User: The target is a PF10387 family protein from Bacillota.

Target sequence: MLQPKIIDVHPLPDYKLLLLFETGEKKIFDVSPYLRGAWYEKLKVASVFQTVHVSGSTVAWADGQDIAPHELYDNSTPV

Starting antibody Fv, numbered sequentially along each chain: VH: QITLKESGPTLVKPTQTLTLTCTVSGFSLSSYGVHWIRQPPGKALEWLGVIWSKGNKGYNAAFMSRLTITKDNSKNQVVLTMNNMDPVDTATYYCARSIRLSTYIGYWGQGTLVTVSS VL: DIQMTQSPSSLSASVGDRVTITCKASQDIYFLLAWYQQKPGKAPKLLIYDASKLHTGVPDRFSGSGYGTDFTFTISSLQPEDIATYFCQQSFINYYTFGQGTKLEIK

All structures and binding changes here are computed predictions, not measurements.

What does VL Y30W+I93D do in the first round?

Model: VL Y30 rests against target L12 and P13, and VL I93 against target V79. The pair is predicted to diminish binding. No reliable pose emerges to show why, and the starting design remains the template.

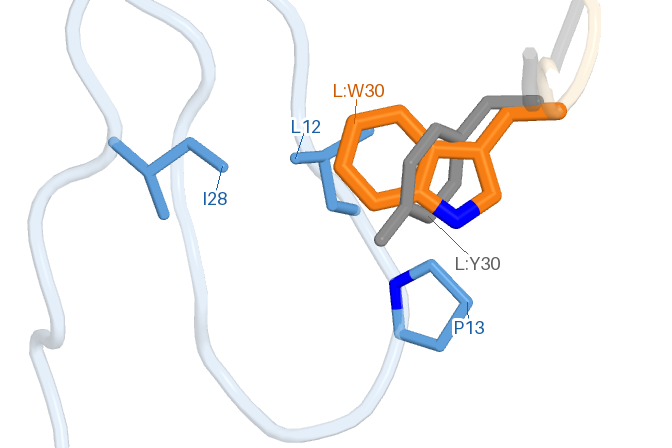
VL Y30W beside target L12, P13 and I28, with the old side chain gray, the new one orange and target residues blue. Dashes in these pictures mark polar contacts in a single prediction; the text goes by what most predictions agree on, which may be fewer bonds.

User: What about VL D50S?

Model: VL D50 only grazes target H10. The mutation brings a large predicted loss and leaves the binding mode uncertain. An acid near that histidine may matter more than the faint contact suggests.

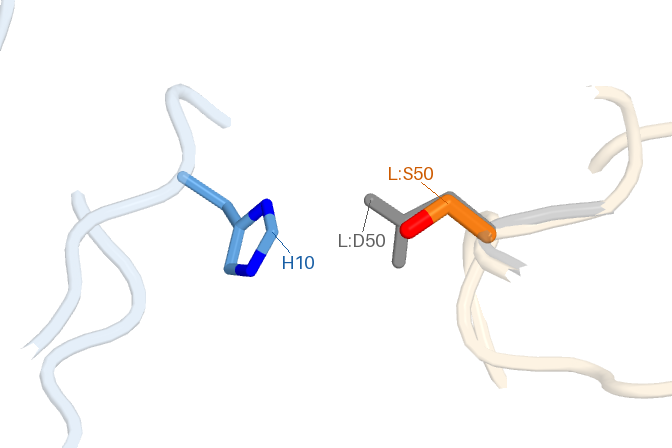
VL D50S overlaid on the template's pose, near target H10.

User: And VH W52L+K54G with VL N94D?

Model: VH W52 covers target T23 and G24, VH K54 lies against target E22, and VL N94 hydrogen-bonds to target G24's backbone. This set is predicted to destabilize the complex severely. It yields no dependable pose, and no single mutation can be blamed.

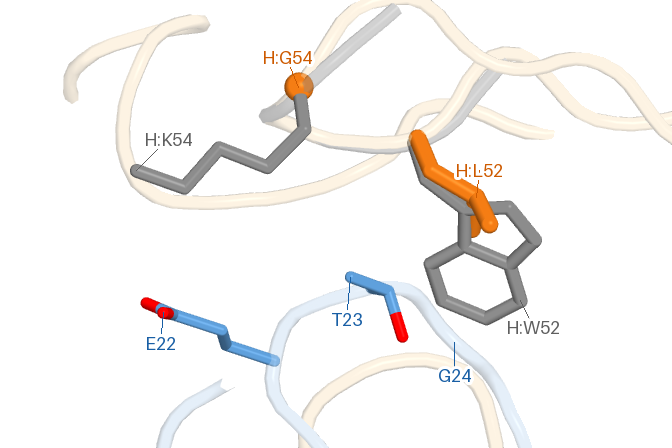
VH W52L+K54G superimposed on the template's pose, with target E22, T23 and G24.

User: How does VH K54L with VL S91D fare?

Model: VH K54 contacts target E22, while VL S91 makes a backbone hydrogen bond to target K26. This is a far better predicted binder and becomes the template. VL D91 keeps that bond and adds a salt bridge to the lysine, VH L54 still meets target E22, and VH N56 now leans on target T23. Charge pairing plausibly contributes, though neither mutation is isolated here.

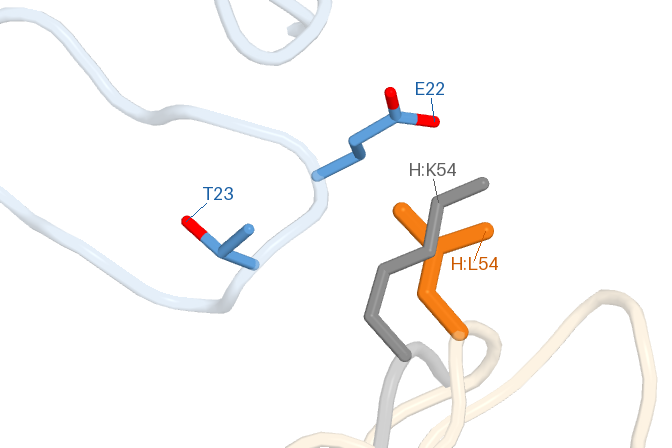
VH K54L beside target E22 and T23.

User: What happens with VL D50E+I93V?

Model: VL D50 skims target H10, and VL I93 touches target V79. Predicted binding is essentially unchanged, so the template stays. VL V93 preserves its contact. VL E50 hydrogen-bonds to target H10 but approaches the like charge of target D8, effects that may cancel.

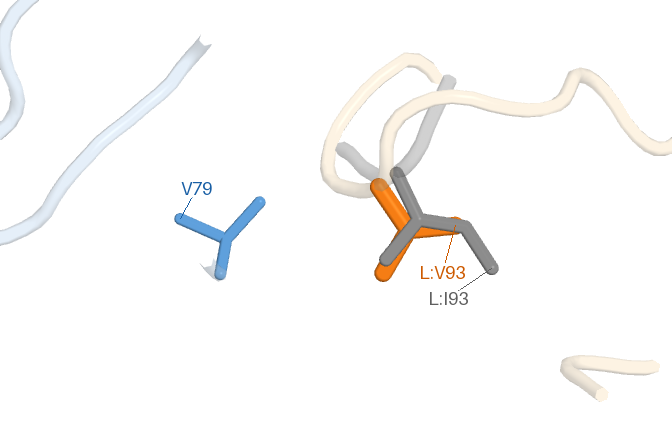
VL I93V next to target V79.

User: Consider VH W52T+S53N with VL F31S.

Model: In this template, VH W52 covers target T23 and G24 and hydrogen-bonds to the former's backbone. VH S53 brushes target E22, and VL F31 lies on target H10. The combination is expected to hurt badly. Its placement is unresolved, so lost aromatic packing is only a possible cause.

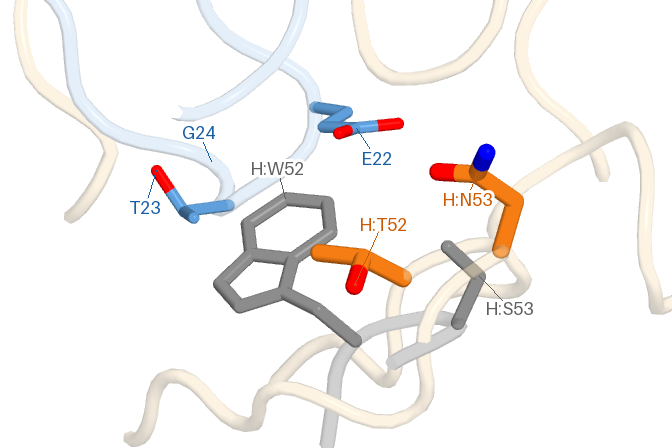
VH W52T+S53N near target E22, T23 and G24.

User: What of VH W52F+N56D+S102T?

Model: VH W52 and N56 both hydrogen-bond to target T23's backbone, while VH S102 just reaches target I7 and L20. A large predicted loss follows, without a trustworthy pose. Phenylalanine and aspartate lack the original side chains' hydrogen-bond donors, which may contribute.

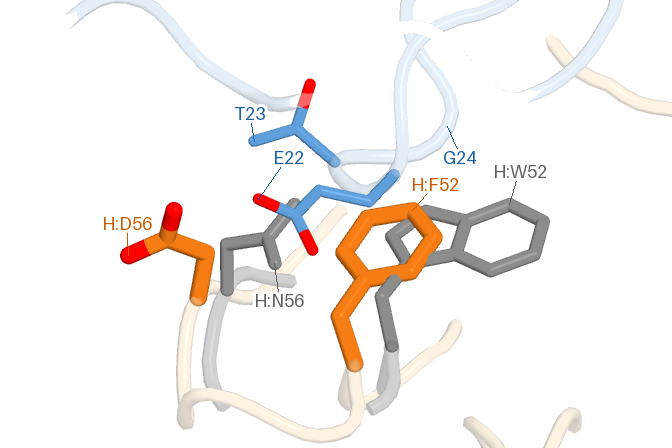
VH W52F+N56D placed on the template's pose, with target E22, T23 and G24.

User: And VH S31K+W52Y with VL F31P?

Model: VH S31 has no lasting contact, VH W52 sits on target T23 and G24, and VL F31 meets target H10. The variant is a poorer predicted binder. VH Y52 keeps the packing but loses the backbone bond, and neither VH K31 nor VL P31 engages steadily. Contacts around target K26 also rearrange, including loss of VH T103's hydrogen bond, so several causes are possible.

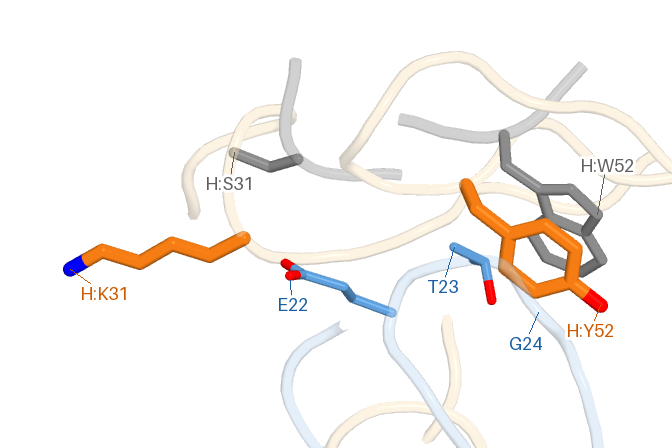
VH S31K+W52Y with target E22, T23 and G24.

User: What does VL N94Y+Y95R do?

Model: VL N94 hydrogen-bonds to target K26 and the backbone of target G24, whereas VL Y95 has no regular partner. The pair is predicted to diminish binding sharply. The geometry is uncertain, but losing those bonds or adding positive charge near the lysine could be responsible.

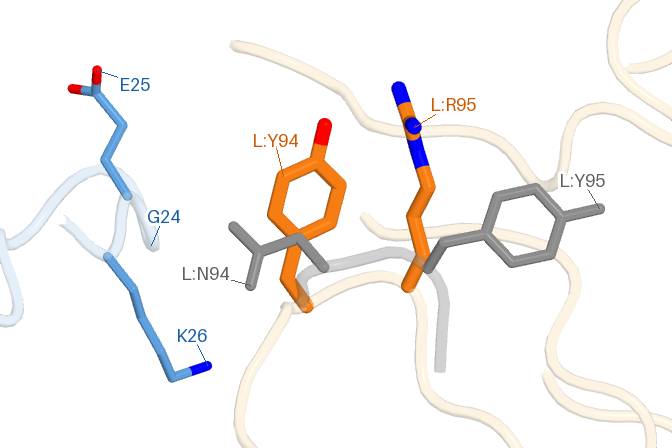
VL N94Y+Y95R overlaid on the template's pose, beside target G24, E25 and K26.

User: How about VL I93T alone?

Model: VL I93 rests on target V79. The mutation is predicted to be roughly neutral and is not kept. VL T93 trades that packing for a backbone hydrogen bond to target K26, suggesting the isoleucine is replaceable.

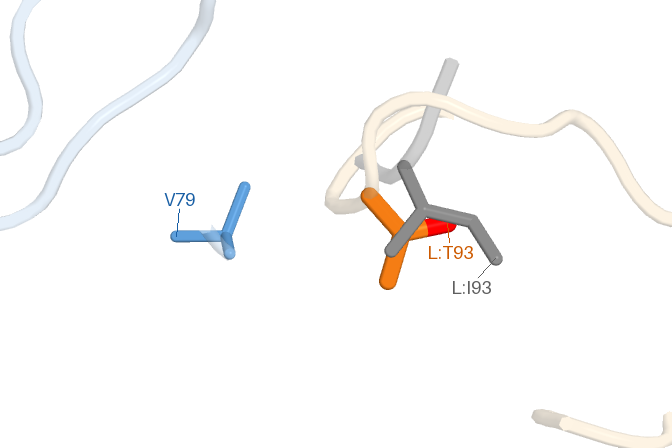
VL I93T beside target V79.

User: And VH N56E?

Model: VH N56 presses against target T23 and hydrogen-bonds to its backbone. Glutamate is predicted to destabilize the complex greatly. It hardly reaches that threonine, probably because a longer, charged side chain with no donor cannot reproduce the amide's bond.

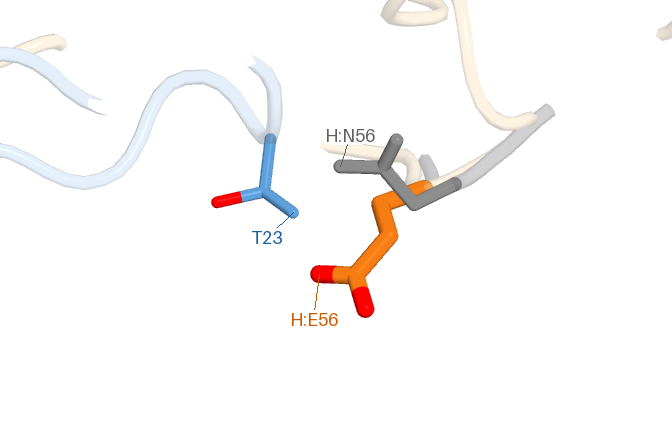
VH N56E near target T23.

User: What comes of VL Y95Q?

Model: VL Y95 makes no persistent target contact. The mutation is predicted to boost binding and joins the template. VL Q95 makes none either, so the contacts do not explain the gain.

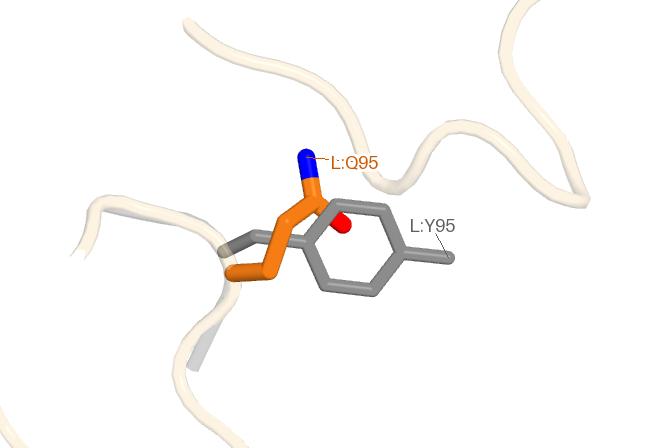
VL Y95Q, with no target residue close enough to draw.

User: What about VL Y96N?

Model: VL Y96 lightly touches target G24 and K26. The result is a much poorer predicted binder. VL N96 has no steady contact, and VH T103 leaves target L20, although VL F92 gains target I28. The tyrosine may brace the neighboring loops.

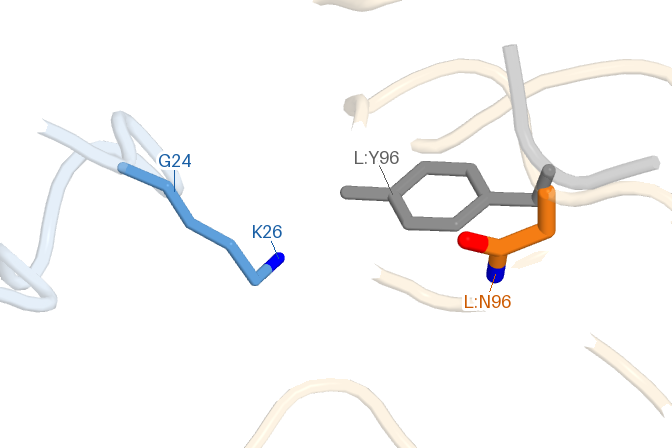
VL Y96N with target G24 and K26.

User: How does VH G58Y fare?

Model: VH G58 has no consistent target contact. Predicted binding holds about level, and the template stands. VH Y58 merely brushes target T23 and E25, while VH W52 loses its backbone bond, so the ring seems to add little overall.

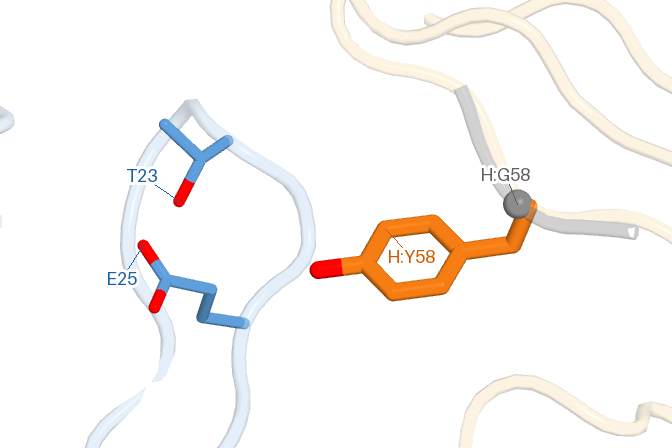
VH G58Y near target T23 and E25.

User: And VH L54H+S102V with VL I93Y?

Model: VH L54 meets target E22, VH S102 skims target I7 and L20, and VL I93 contacts target V79. Together these mutations are expected to hurt. VH H54 adds a hydrogen bond to target E22, VH V102 nestles against target I7, L20 and G24, and VL Y93 retains its partner. However, VH W52 loses its backbone bond and VH T103 releases target K26, which may outweigh the additions.

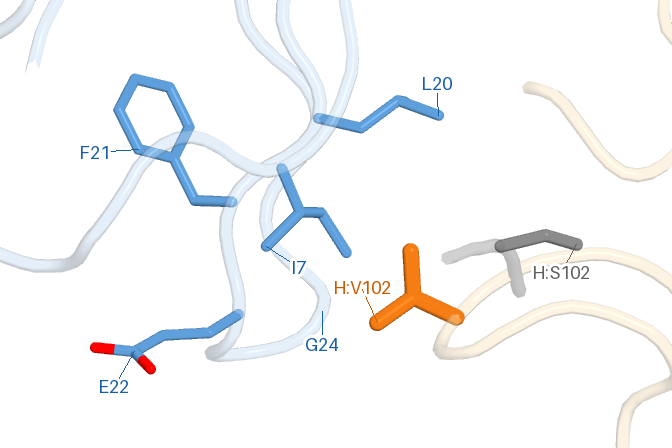
VH S102V among target I7, L20, F21, E22 and G24.

User: What does VH L101N with VL F31N+I93T give?

Model: VH L101 grazes target I7, D8 and L20, VL F31 lies on target H10, and VL I93 on target V79. This round brings a predicted gain and a new template. VH N101 settles against target I7, while VL N31 and T93 make only faint contacts. Target H10 gains packing from VL L32 and a hydrogen bond from VL D50, and VL F92 reaches target L18. Since VL I93T alone is neutral in an earlier template, the other mutations likely contribute, perhaps by letting neighbors fit closer.

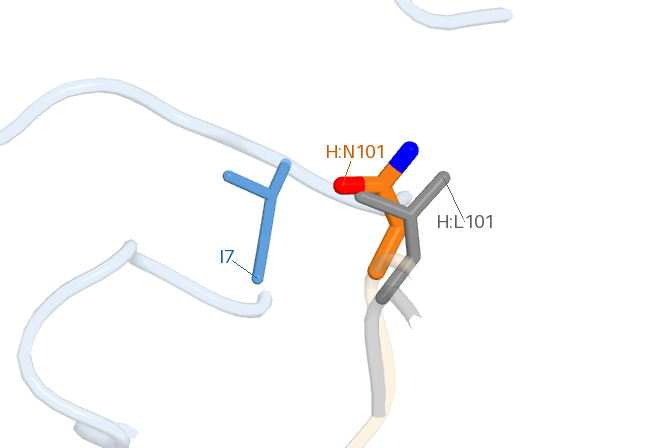
VH L101N beside target I7.

User: What about VL D91W?

Model: VL D91 holds target K26 through a backbone hydrogen bond and a salt bridge. Tryptophan is predicted to diminish binding steeply and is not adopted. The backbone bond survives, but the salt bridge goes, as do the bonds from VH W52 and N56 to target T23. Both lost charge and added bulk probably matter.

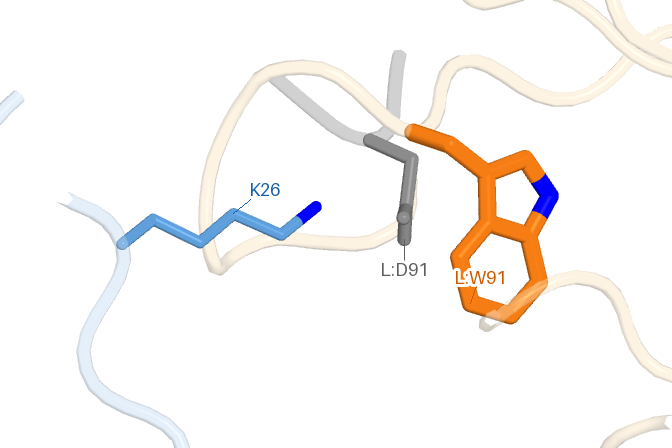
VL D91W next to target K26.

User: Which design is best overall, and what does this target want?

Model: The best carries VH K54L+L101N and VL F31N+S91D+I93T+Y95Q. It is a far better predicted binder than the start, with a confidently modelled interface.

Final design: VH: QITLKESGPTLVKPTQTLTLTCTVSGFSLSSYGVHWIRQPPGKALEWLGVIWSLGNKGYNAAFMSRLTITKDNSKNQVVLTMNNMDPVDTATYYCARSIRNSTYIGYWGQGTLVTVSS VL: DIQMTQSPSSLSASVGDRVTITCKASQDIYNLLAWYQQKPGKAPKLLIYDASKLHTGVPDRFSGSGYGTDFTFTISSLQPEDIATYFCQQDFTNQYTFGQGTKLEIK

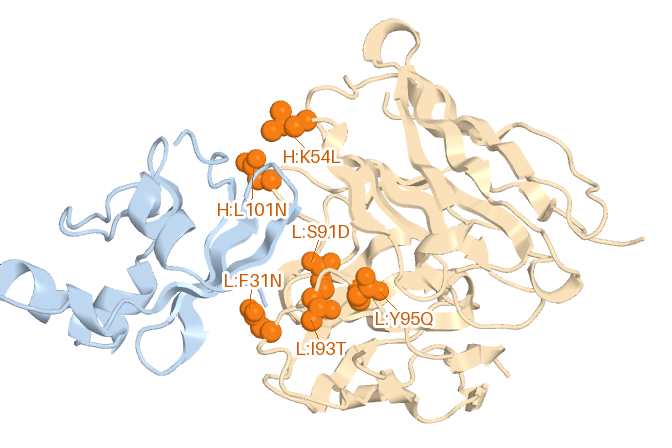
The whole final complex, with the target pale blue, the binder pale orange and side chains that differ from the start as orange spheres.

The predictions favor surrounding target K26 with an aspartate at VL 91 and polar partners in VH T103 and VL N94, the latter also bonding to target G24's backbone. At the target's E22–T23 loop, they favor the hydrogen-bond donors VH W52 and N56, with VH L54 packing alongside.

Along the target's strands, the preferred pattern is aromatic or aliphatic: VL Y30 on target L12 and P13, VL L32 on target H10 and L18, and VL F92 on target L18 and the terminal V79. An acid at VL 50 suits target H10, and VH N101 fits against target I7. VL 93 tolerates valine or threonine.

The predictions argue against serine at VL 50, tryptophan at VL 91, asparagine at VL 96 and glutamate at VH 56. Every variant replacing VH W52 also fares worse, though always alongside other mutations. Overall, they favor preserving the polar bonds to target T23 and K26 over simply adding contacts.